Designing an antibody against an Asgard AsnC/Lrp protein

The target was a transcription regulator AsnC/Lrp ligand binding domain-containing protein from the Asgard group.

Target sequence: MVSVVVLIKAEAGTIWDACKHITEIDGITRADVVTGPYDVIAYAELPSVEDLRRLMKSVHEVEGINRTETCVSI

Starting antibody Fv, numbered sequentially along each chain: VH: QVQLQQSGPRLVRPSQTLSLTCAISGDSITNGRVYWSWIRQSPSRGLEWLGRTIKQSIWFNDYAVSVKSRITVNPDTSRNQFTLQLNSVTPEDTALYYCARLLKGFRMRLFDYWGQGTLVTVSS VL: QSALTQPASVSGSPGQSITISCTGTSSDVSRYDPRSWYQQHPDKAPKVLLYDVSTRASGVSSRFSGSKSGNTASLTISGLQAEDQADYHCSSYARSNPEVFGGGTKLTVL

Here is the predicted structure of the unmutated complex.
């Protein structure tokens, strides 16, 4: 219902393991390791914006996550 | 309609490698919204998840702790299939082996399609 | 020991309701983890009945319902029928493995 993109900066040395763990999070449909200013791009599909809070809490619990930027499709 | 068709030998000797194949029709092995999984069943252990693979930017694999040192799950995109390889088998590996698709989504994790099952006997 | 505990067997008469429990450990299976249920007839692969504790899979009769209290999920079959005689398996996420199954429950219809 709500499509979300999460841009993720992770600690060096943890990027691939972080991506694997993010792929396992409920609501994440795909996660890719990328080049550029961020390290992982994750895609999510959620029933509502209220579910975004739980999703982002789960993302930040992944070891090595430094910061995230969240884009909600309108 | 998704169908999973299993193949492979039904008798394997101890210390050898058990190898099974699961051919997929009605879906792509590169479908990044599903895991392609192996599960076995025996009277003493019931259903036991063994491992899985999923295509993201690369292939990610997960293996059950009990078999992690002996198991490999390999996708084959050209044949739209995936294999189970279990090394150094013992009679305790005798079981009915299934491949299955794990559908994932928000609060949705279910094995929605299963192969027909392959009874593998490990015996001298 | 399985991370999910089910009774080995249950029985009931046609028309009755029965309940099968599935209990996780707090260290390996969280009370927040979803539960799924599978029905397996002899010589057949398992077939999904419920996911997310209580959501019926497509084509599953409303006689099958699910609930959870604490770390124990329950499958309830109302209006028991002869064809319900089967093995029933619950599953969940566990800390040690991404997927775990209970030991299974044999339902006998008397």
């Amino acid at each position: 219902m709500v499509s979300v993109v999460v841009l993720i900066k992770a600690e060096a040395g943890t990027i691939w393991d972080a991506c694997k763990h993010i792929t396992e999070i409920d609501g994440i449909t795909r996660a890719d390791v990328v080049t550029g200013p961020y390290d992982v791009i994750a895609y999510a599909e959620l029933p509502s914006v209220e579910d975004l809070r739980r999703l982002m809490k789960s993302v930040h619990e992944v070891e090595g996550i430094n910061r995230t930027e969240t884009c909600v499709s309108i | 309609q998704v169908q999973l068709q299993q193949s492979g030998p039904r008798l394997v000797r101890p210390s050898q490698t058990l190898s099974l194949t699961c051919a997929i029709s009605g879906d792509s092995i590169t479908n990044g919204r599903v895991y392609w999984s192996w599960i076995r069943q025996s009277p003493s252990r019931g259903l036991e998840w063994l491992g899985r693979t999923i295509k993201q930017s690369i292939w990610f694999n997960d293996y059950a702790v009990s078999v992690k040192s002996r198991i490999t799950v390999n996708p084959d995109t050209s044949r739209n299939q995936f294999t189970l390889q279990l090394n150094s088998v013992t009679p305790e590996d005798t079981a009915l082996y299934y491949c299955a698709r794990l559908l994932k989504g928000f609060r949705m994790r279910l094995f929605d399609y299963w192969g027909q099952g392959t009874l593998v006997t490990v015996s001298s | 020991q399985s991370a999910l505990t089910q009774p080995a067997s249950v029985s009931g008469s046609p028309g009755q309701s029965i309940t099968i429990s599935c209990t996780g450990t707090s260290s390996d299976v969280s009370r927040y983890d979803p539960r799924s249920w599978y029905q397996q007839h002899p010589d057949k692969a398992p077939k999904v009945l419920l996911y997310d504790v209580s959501t019926r899979a497509s084509g599953v009769s409303s006689r099958f319902s699910g609930s959870k209290s604490g770390n124990t999920a329950s499958l309830t079959i109302s209006g028991l029928q002869a064809e319900d005689q089967a093995d029933y398996h619950c599953s969940s996420y566990a800390r040690s493995n991404p997927e775990v199954f209970g030991g299974g429950t044999k339902l006998t219809v008397l």

All structures and effects on binding described here were computed, and none was measured in an experiment.

The first candidate carried VH Tyr35Leu, in CDR-H1, where the tyrosine only grazed target Thr23 and Glu24. It came out far behind the starting design in the prediction, with no reliable binding arrangement. Such light contact hardly explained the loss; perhaps the ring supported the neighbouring loops.

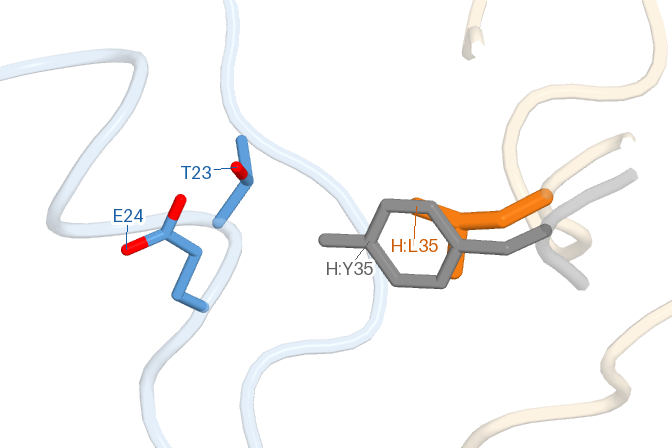
VH Tyr35Leu near target Thr23 and Glu24, with the old side chain gray, the new one orange and target residues blue. Here and below, any dashes link polar atoms that lie close in one sampled model; only those that persist from model to model count as bonds in the text.

Next came VH Arg107Gly, in CDR-H3. The arginine hydrogen-bonded through its backbone to target Asp26, while its positive charge lay near target Arg54. The mutation was predicted to be harmless but no real gain, so it was not kept. Glycine preserved the backbone bond, and VH Ile54 picked up contact with target Thr23. Any relief from charge repulsion may have been offset by a looser loop.

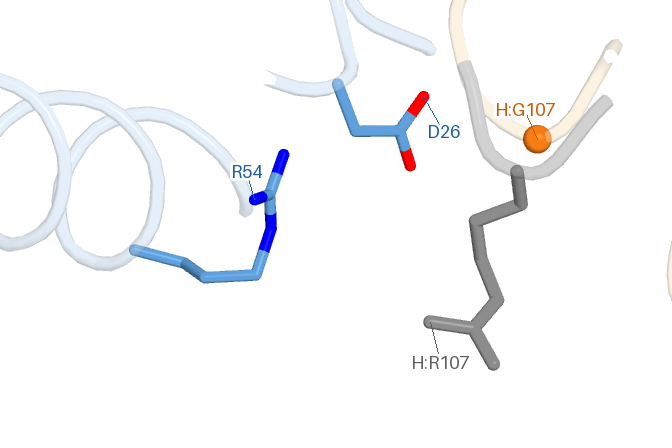
VH Arg107Gly beside target Asp26 and Arg54.

VH Phe106Arg/Arg107Ala changed that arginine together with its neighbour, whose ring rested against target Asp26, Gly27, Leu46, Pro47 and Asp51. The pair was predicted to be very harmful, and no dependable complex emerged. Losing the ring's broad contact seemed the likelier cause, although neither mutation was tested alone.

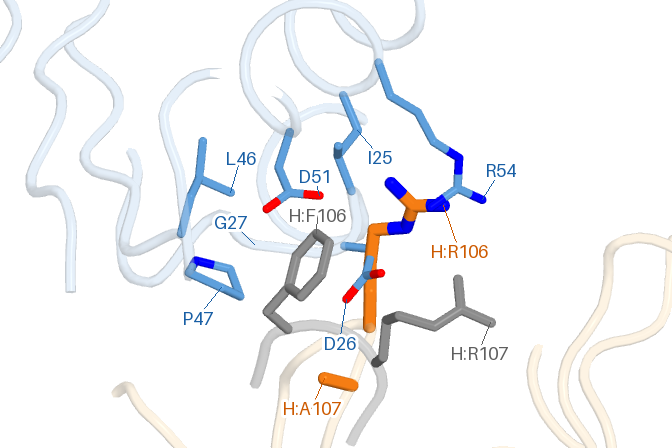
VH Phe106Arg/Arg107Ala overlaid on the earlier pose, near target Asp26, Leu46, Pro47 and Arg54.

In CDR-H2, VH Ile58Leu altered a side chain that lay against target Trp16. This candidate came out behind in the prediction. Leucine still reached the tryptophan, and VH Lys104 gained packing with target Thr23, so the contacts did not explain the result. Isoleucine's shape may simply have fitted better.

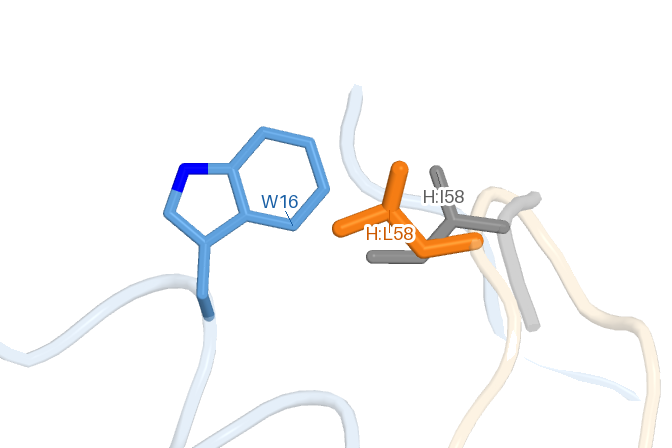
VH Ile58Leu next to target Trp16.

One position earlier, VH Ser57Val replaced a serine that touched target Asp32 and hydrogen-bonded to it through its own backbone. The prediction put this candidate far behind, without a trustworthy placement on the target. Valine branches right beside the main chain, which might have disturbed that bond.

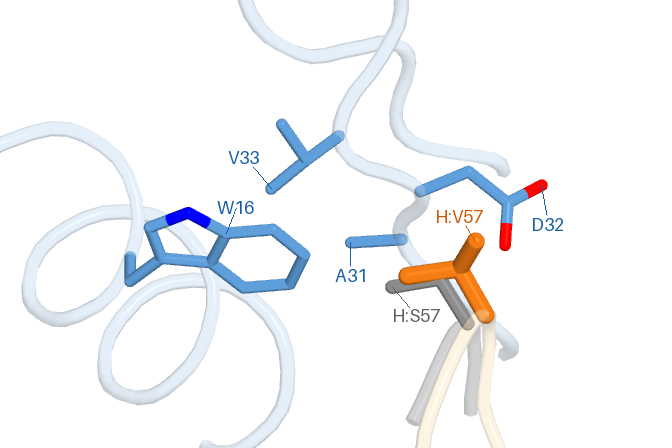
VH Ser57Val with target Trp16, Ala31, Asp32 and Val33.

VH Ser57Asp put an acid in place of the same serine, beside target Asp32. It was predicted to be very harmful, and the antibody found no convincing position. Repulsion between the neighbouring carboxylates was a plausible reason.

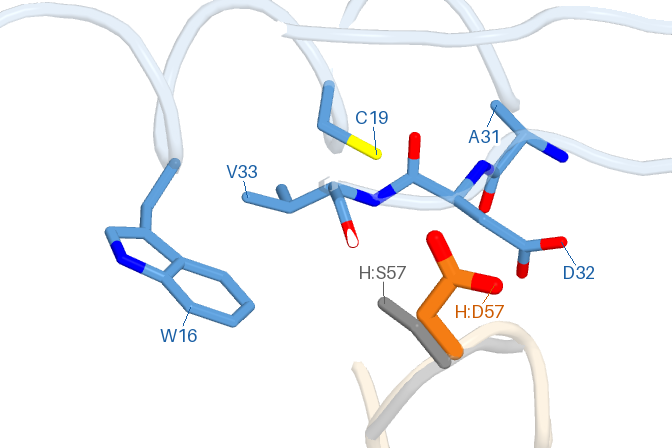
VH Ser57Asp overlaid on the earlier pose, near target Trp16, Asp32 and Val33.

VH Ser57Ala removed only the hydroxyl from that serine facing target Asp32. This candidate also came out far behind in the prediction, with no reliable complex. Crowding could hardly be blamed, which suggested that the site preferred a neutral side chain able to form hydrogen bonds.

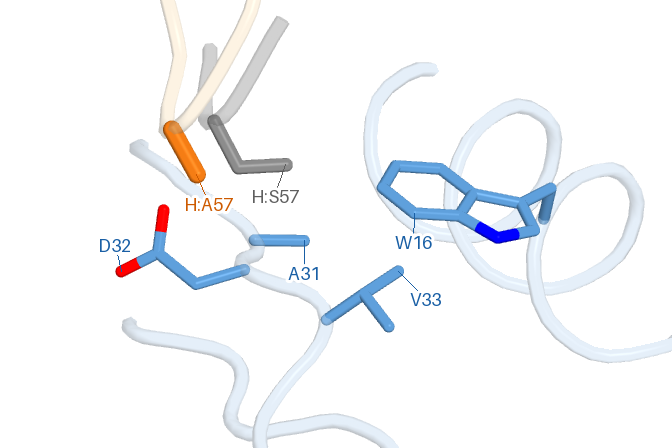
VH Ser57Ala among target Trp16, Ala31, Asp32 and Val33.

Further along CDR-H2, VH Phe60Ile exchanged a ring that leaned on the target helix at Cys19 and Lys20. The mutation was predicted to be strongly harmful, leaving the binding arrangement uncertain. Hydrophobicity alone was apparently insufficient, perhaps because isoleucine lacks the ring's reach and flat face.

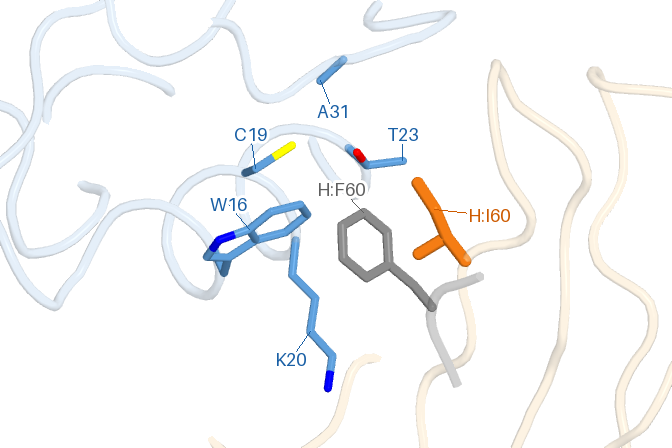
VH Phe60Ile near target Trp16, Cys19, Lys20 and Thr23.

VH Phe106Val returned to the CDR-H3 ring that spanned target Asp26, Gly27, Leu46, Pro47 and Asp51. It fell far behind in the prediction and could not be placed with confidence. Valine was probably too short to bridge these target loops.

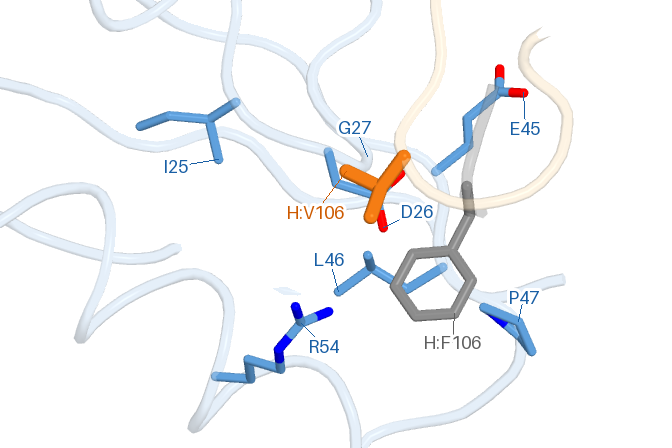
VH Phe106Val overlaid on the earlier pose, near target Asp26, Gly27, Leu46 and Pro47.

With VH Gln56Phe, the residue replaced was a CDR-H2 glutamine that touched target Thr23 and Arg30 and hydrogen-bonded to the backbone of target Ala31. The change was predicted to be very harmful, and no credible complex formed. A phenyl ring cannot make the amide's bond, so it may have left the target's backbone without a partner while adding bulk.

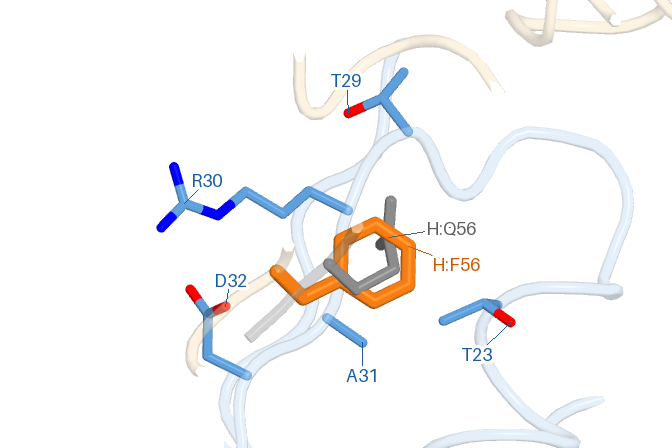
VH Gln56Phe beside target Thr23, Arg30 and Ala31.

VH Ser57Thr/Lys104Phe changed both the serine at target Asp32 and a CDR-H3 lysine that hydrogen-bonded to the backbone of target Thr23 and Ile28. The pair came out far behind in the prediction, with no dependable placement. Lost lysine bonds, threonine's branching or both could have been responsible. The starting design remained the running best.

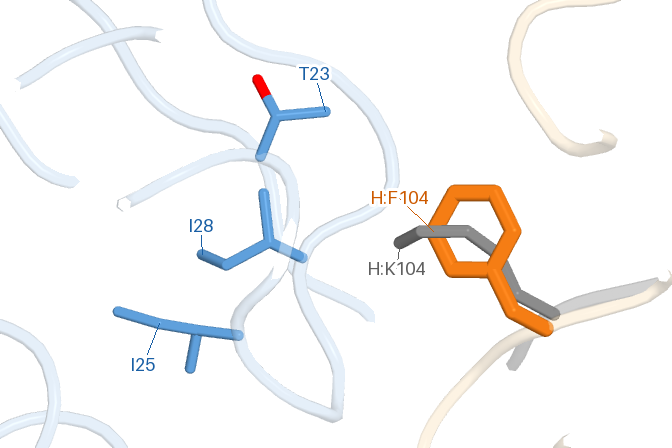
VH Lys104Phe overlaid on the earlier pose, near target Thr23, Ile25 and Ile28.

VL Pro34Tyr, in CDR-L1, replaced a proline that had no consistent contact with the target. It was predicted to be helpful and became the running best. The tyrosine hydrogen-bonded to target Asp26. Elsewhere, VL Tyr93 gained a hydrogen bond to target Glu24, while VL Arg95 formed a salt bridge with that glutamate and touched target His21. The long, hydroxyl-tipped side chain probably let VL reach an acidic stretch that proline could not.

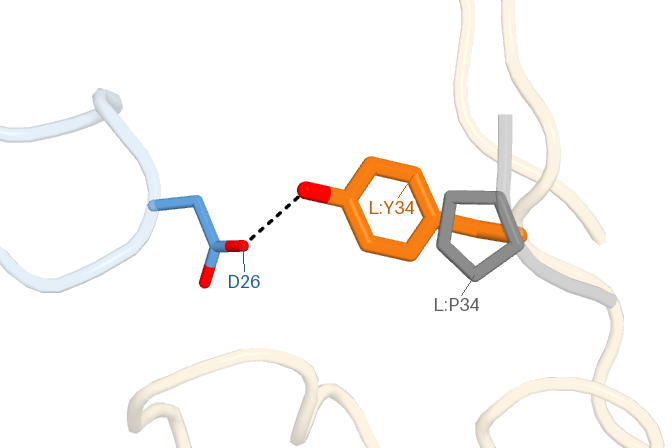
VL Pro34Tyr with target Asp26.

On that background came VH Lys55Arg/Ser57Gln, both in CDR-H2. The lysine made no lasting target contact; the serine still engaged target Asp32 and by now also hydrogen-bonded to the backbone of target Val33. This candidate came out ahead in the prediction, and both mutations were carried forward.

VH Arg55 also stayed out of steady contact. VH Gln57 lost the backbone bond to target Asp32 but kept the bond to Val33, and it nestled against both residues and target Trp16. VH Phe60 reached that tryptophan too, while VL Arg95 lost its contacts with target His21 and Glu24. Glutamine is neutral, polar and unbranched near the backbone, so it plausibly kept serine's useful qualities while reaching further. Its share of the gain was not isolated, however.

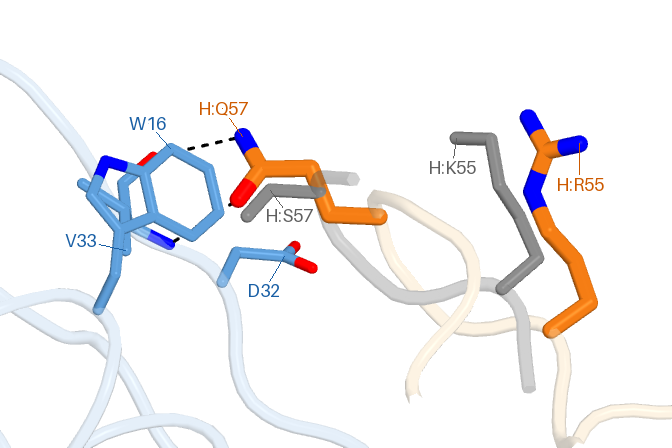
VH Lys55Arg/Ser57Gln with target Trp16, Asp32 and Val33.

VH Thr30Ser trimmed a methyl group from a CDR-H1 residue that did not regularly touch the target. It came out about level with the running best in the prediction and was not retained. Serine made no steady contact either, which probably explained the indifference.

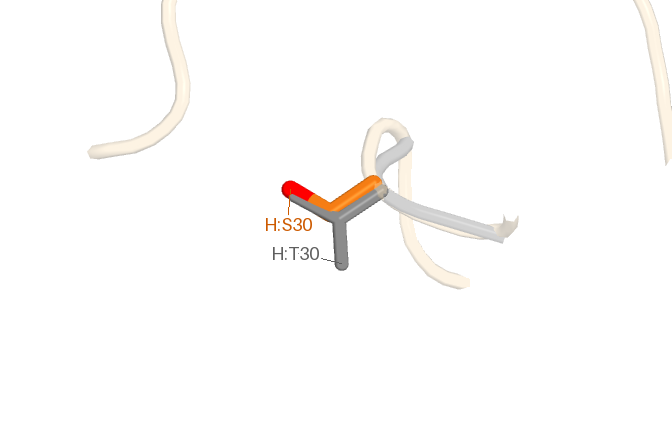
VH Thr30Ser, with no target residue close enough to be drawn.

VH Gln57Arg/Phe106His altered the glutamine lying against target Trp16, Asp32 and Val33, along with the ring covering the target loops around Asp26 and Pro47. Together the mutations were predicted to be very harmful, gave no reliable complex and were dropped. Arginine may have been too large, or histidine too small and polar, but their effects could not be separated.

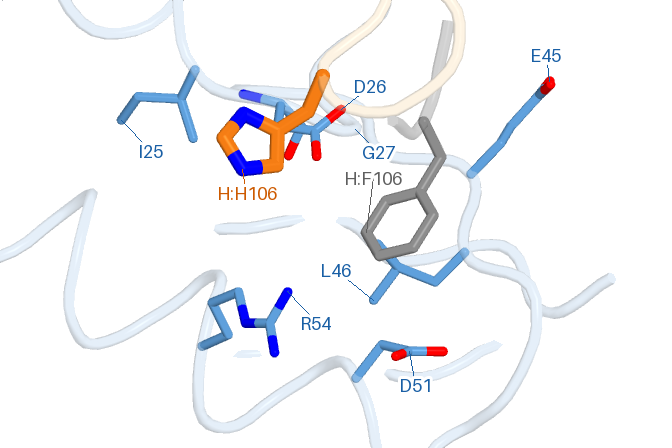
VH Phe106His overlaid on the earlier pose, near target Asp26, Gly27, Leu46 and Asp51.

VH Arg109Lys changed a CDR-H3 arginine that only brushed target Glu24. The mutation was predicted to be helpful and was kept. Lysine had no persistent target contact, although VH Phe60 gained packing against target Thr23. The contacts gave no direct explanation; a smaller cation may have let the surrounding loops settle more closely.

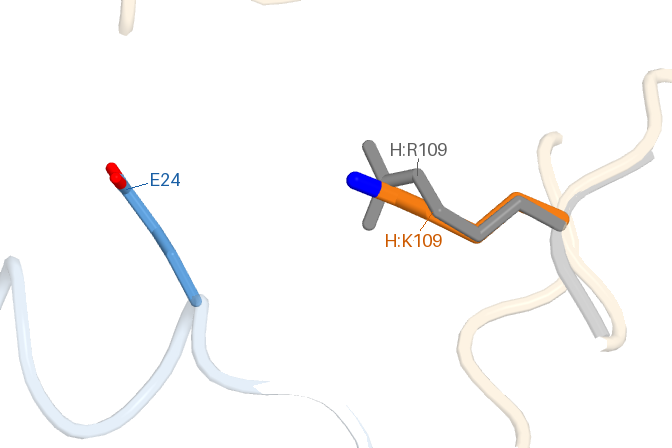
VH Arg109Lys near target Glu24.

The best design overall thus combined VH Lys55Arg/Ser57Gln/Arg109Lys with VL Pro34Tyr. It came out far ahead of the start in the prediction, with a confidently modelled interface.

Final sequence: VH: QVQLQQSGPRLVRPSQTLSLTCAISGDSITNGRVYWSWIRQSPSRGLEWLGRTIRQQIWFNDYAVSVKSRITVNPDTSRNQFTLQLNSVTPEDTALYYCARLLKGFRMKLFDYWGQGTLVTVSS VL: QSALTQPASVSGSPGQSITISCTGTSSDVSRYDYRSWYQQHPDKAPKVLLYDVSTRASGVSSRFSGSKSGNTASLTISGLQAEDQADYHCSSYARSNPEVFGGGTKLTVL

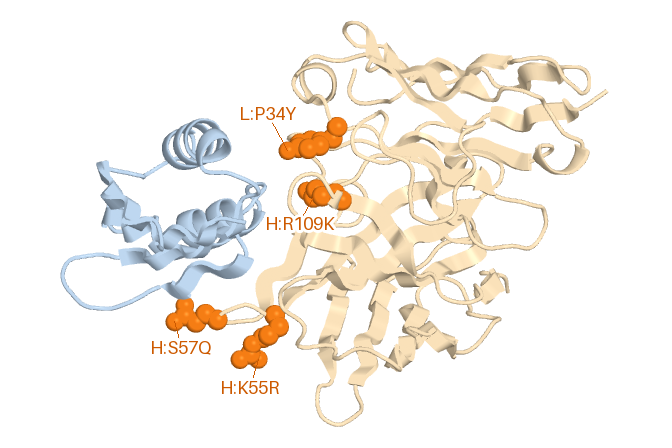
The whole final complex, with the target pale blue, the binder pale orange and side chains that differ from the start as orange spheres.

What, then, did this target want? The predictions favored phenylalanine at VH 60, against the target helix at Cys19, Lys20 and Thr23, and at VH 106, across target Asp26, Leu46, Pro47 and Asp51. They preferred isoleucine to leucine at VH 58, against target Trp16. They also favored side chains that could hydrogen-bond to the target's backbone: VH Gln56 to Ala31, a neutral polar residue such as VH Gln57 to Val33, and probably VH Lys104 to Thr23 and Ile28.

Around that core, target Asp26 took hydrogen bonds from VL Tyr34 and the backbone of VH Arg107, whose side chain appeared dispensable. Modelled salt bridges joined VH Arg33, Arg52 and Asp62 to target Glu45, Glu24 and Lys20, respectively, though no mutation tested them. Tyrosine at VH 35 and lysine at VH 109 were favored despite little direct contact. The predictions argued against shrinking the aromatic rings to aliphatic side chains, putting a phenyl ring at VH 56, or placing a small nonpolar or acidic residue at VH 57.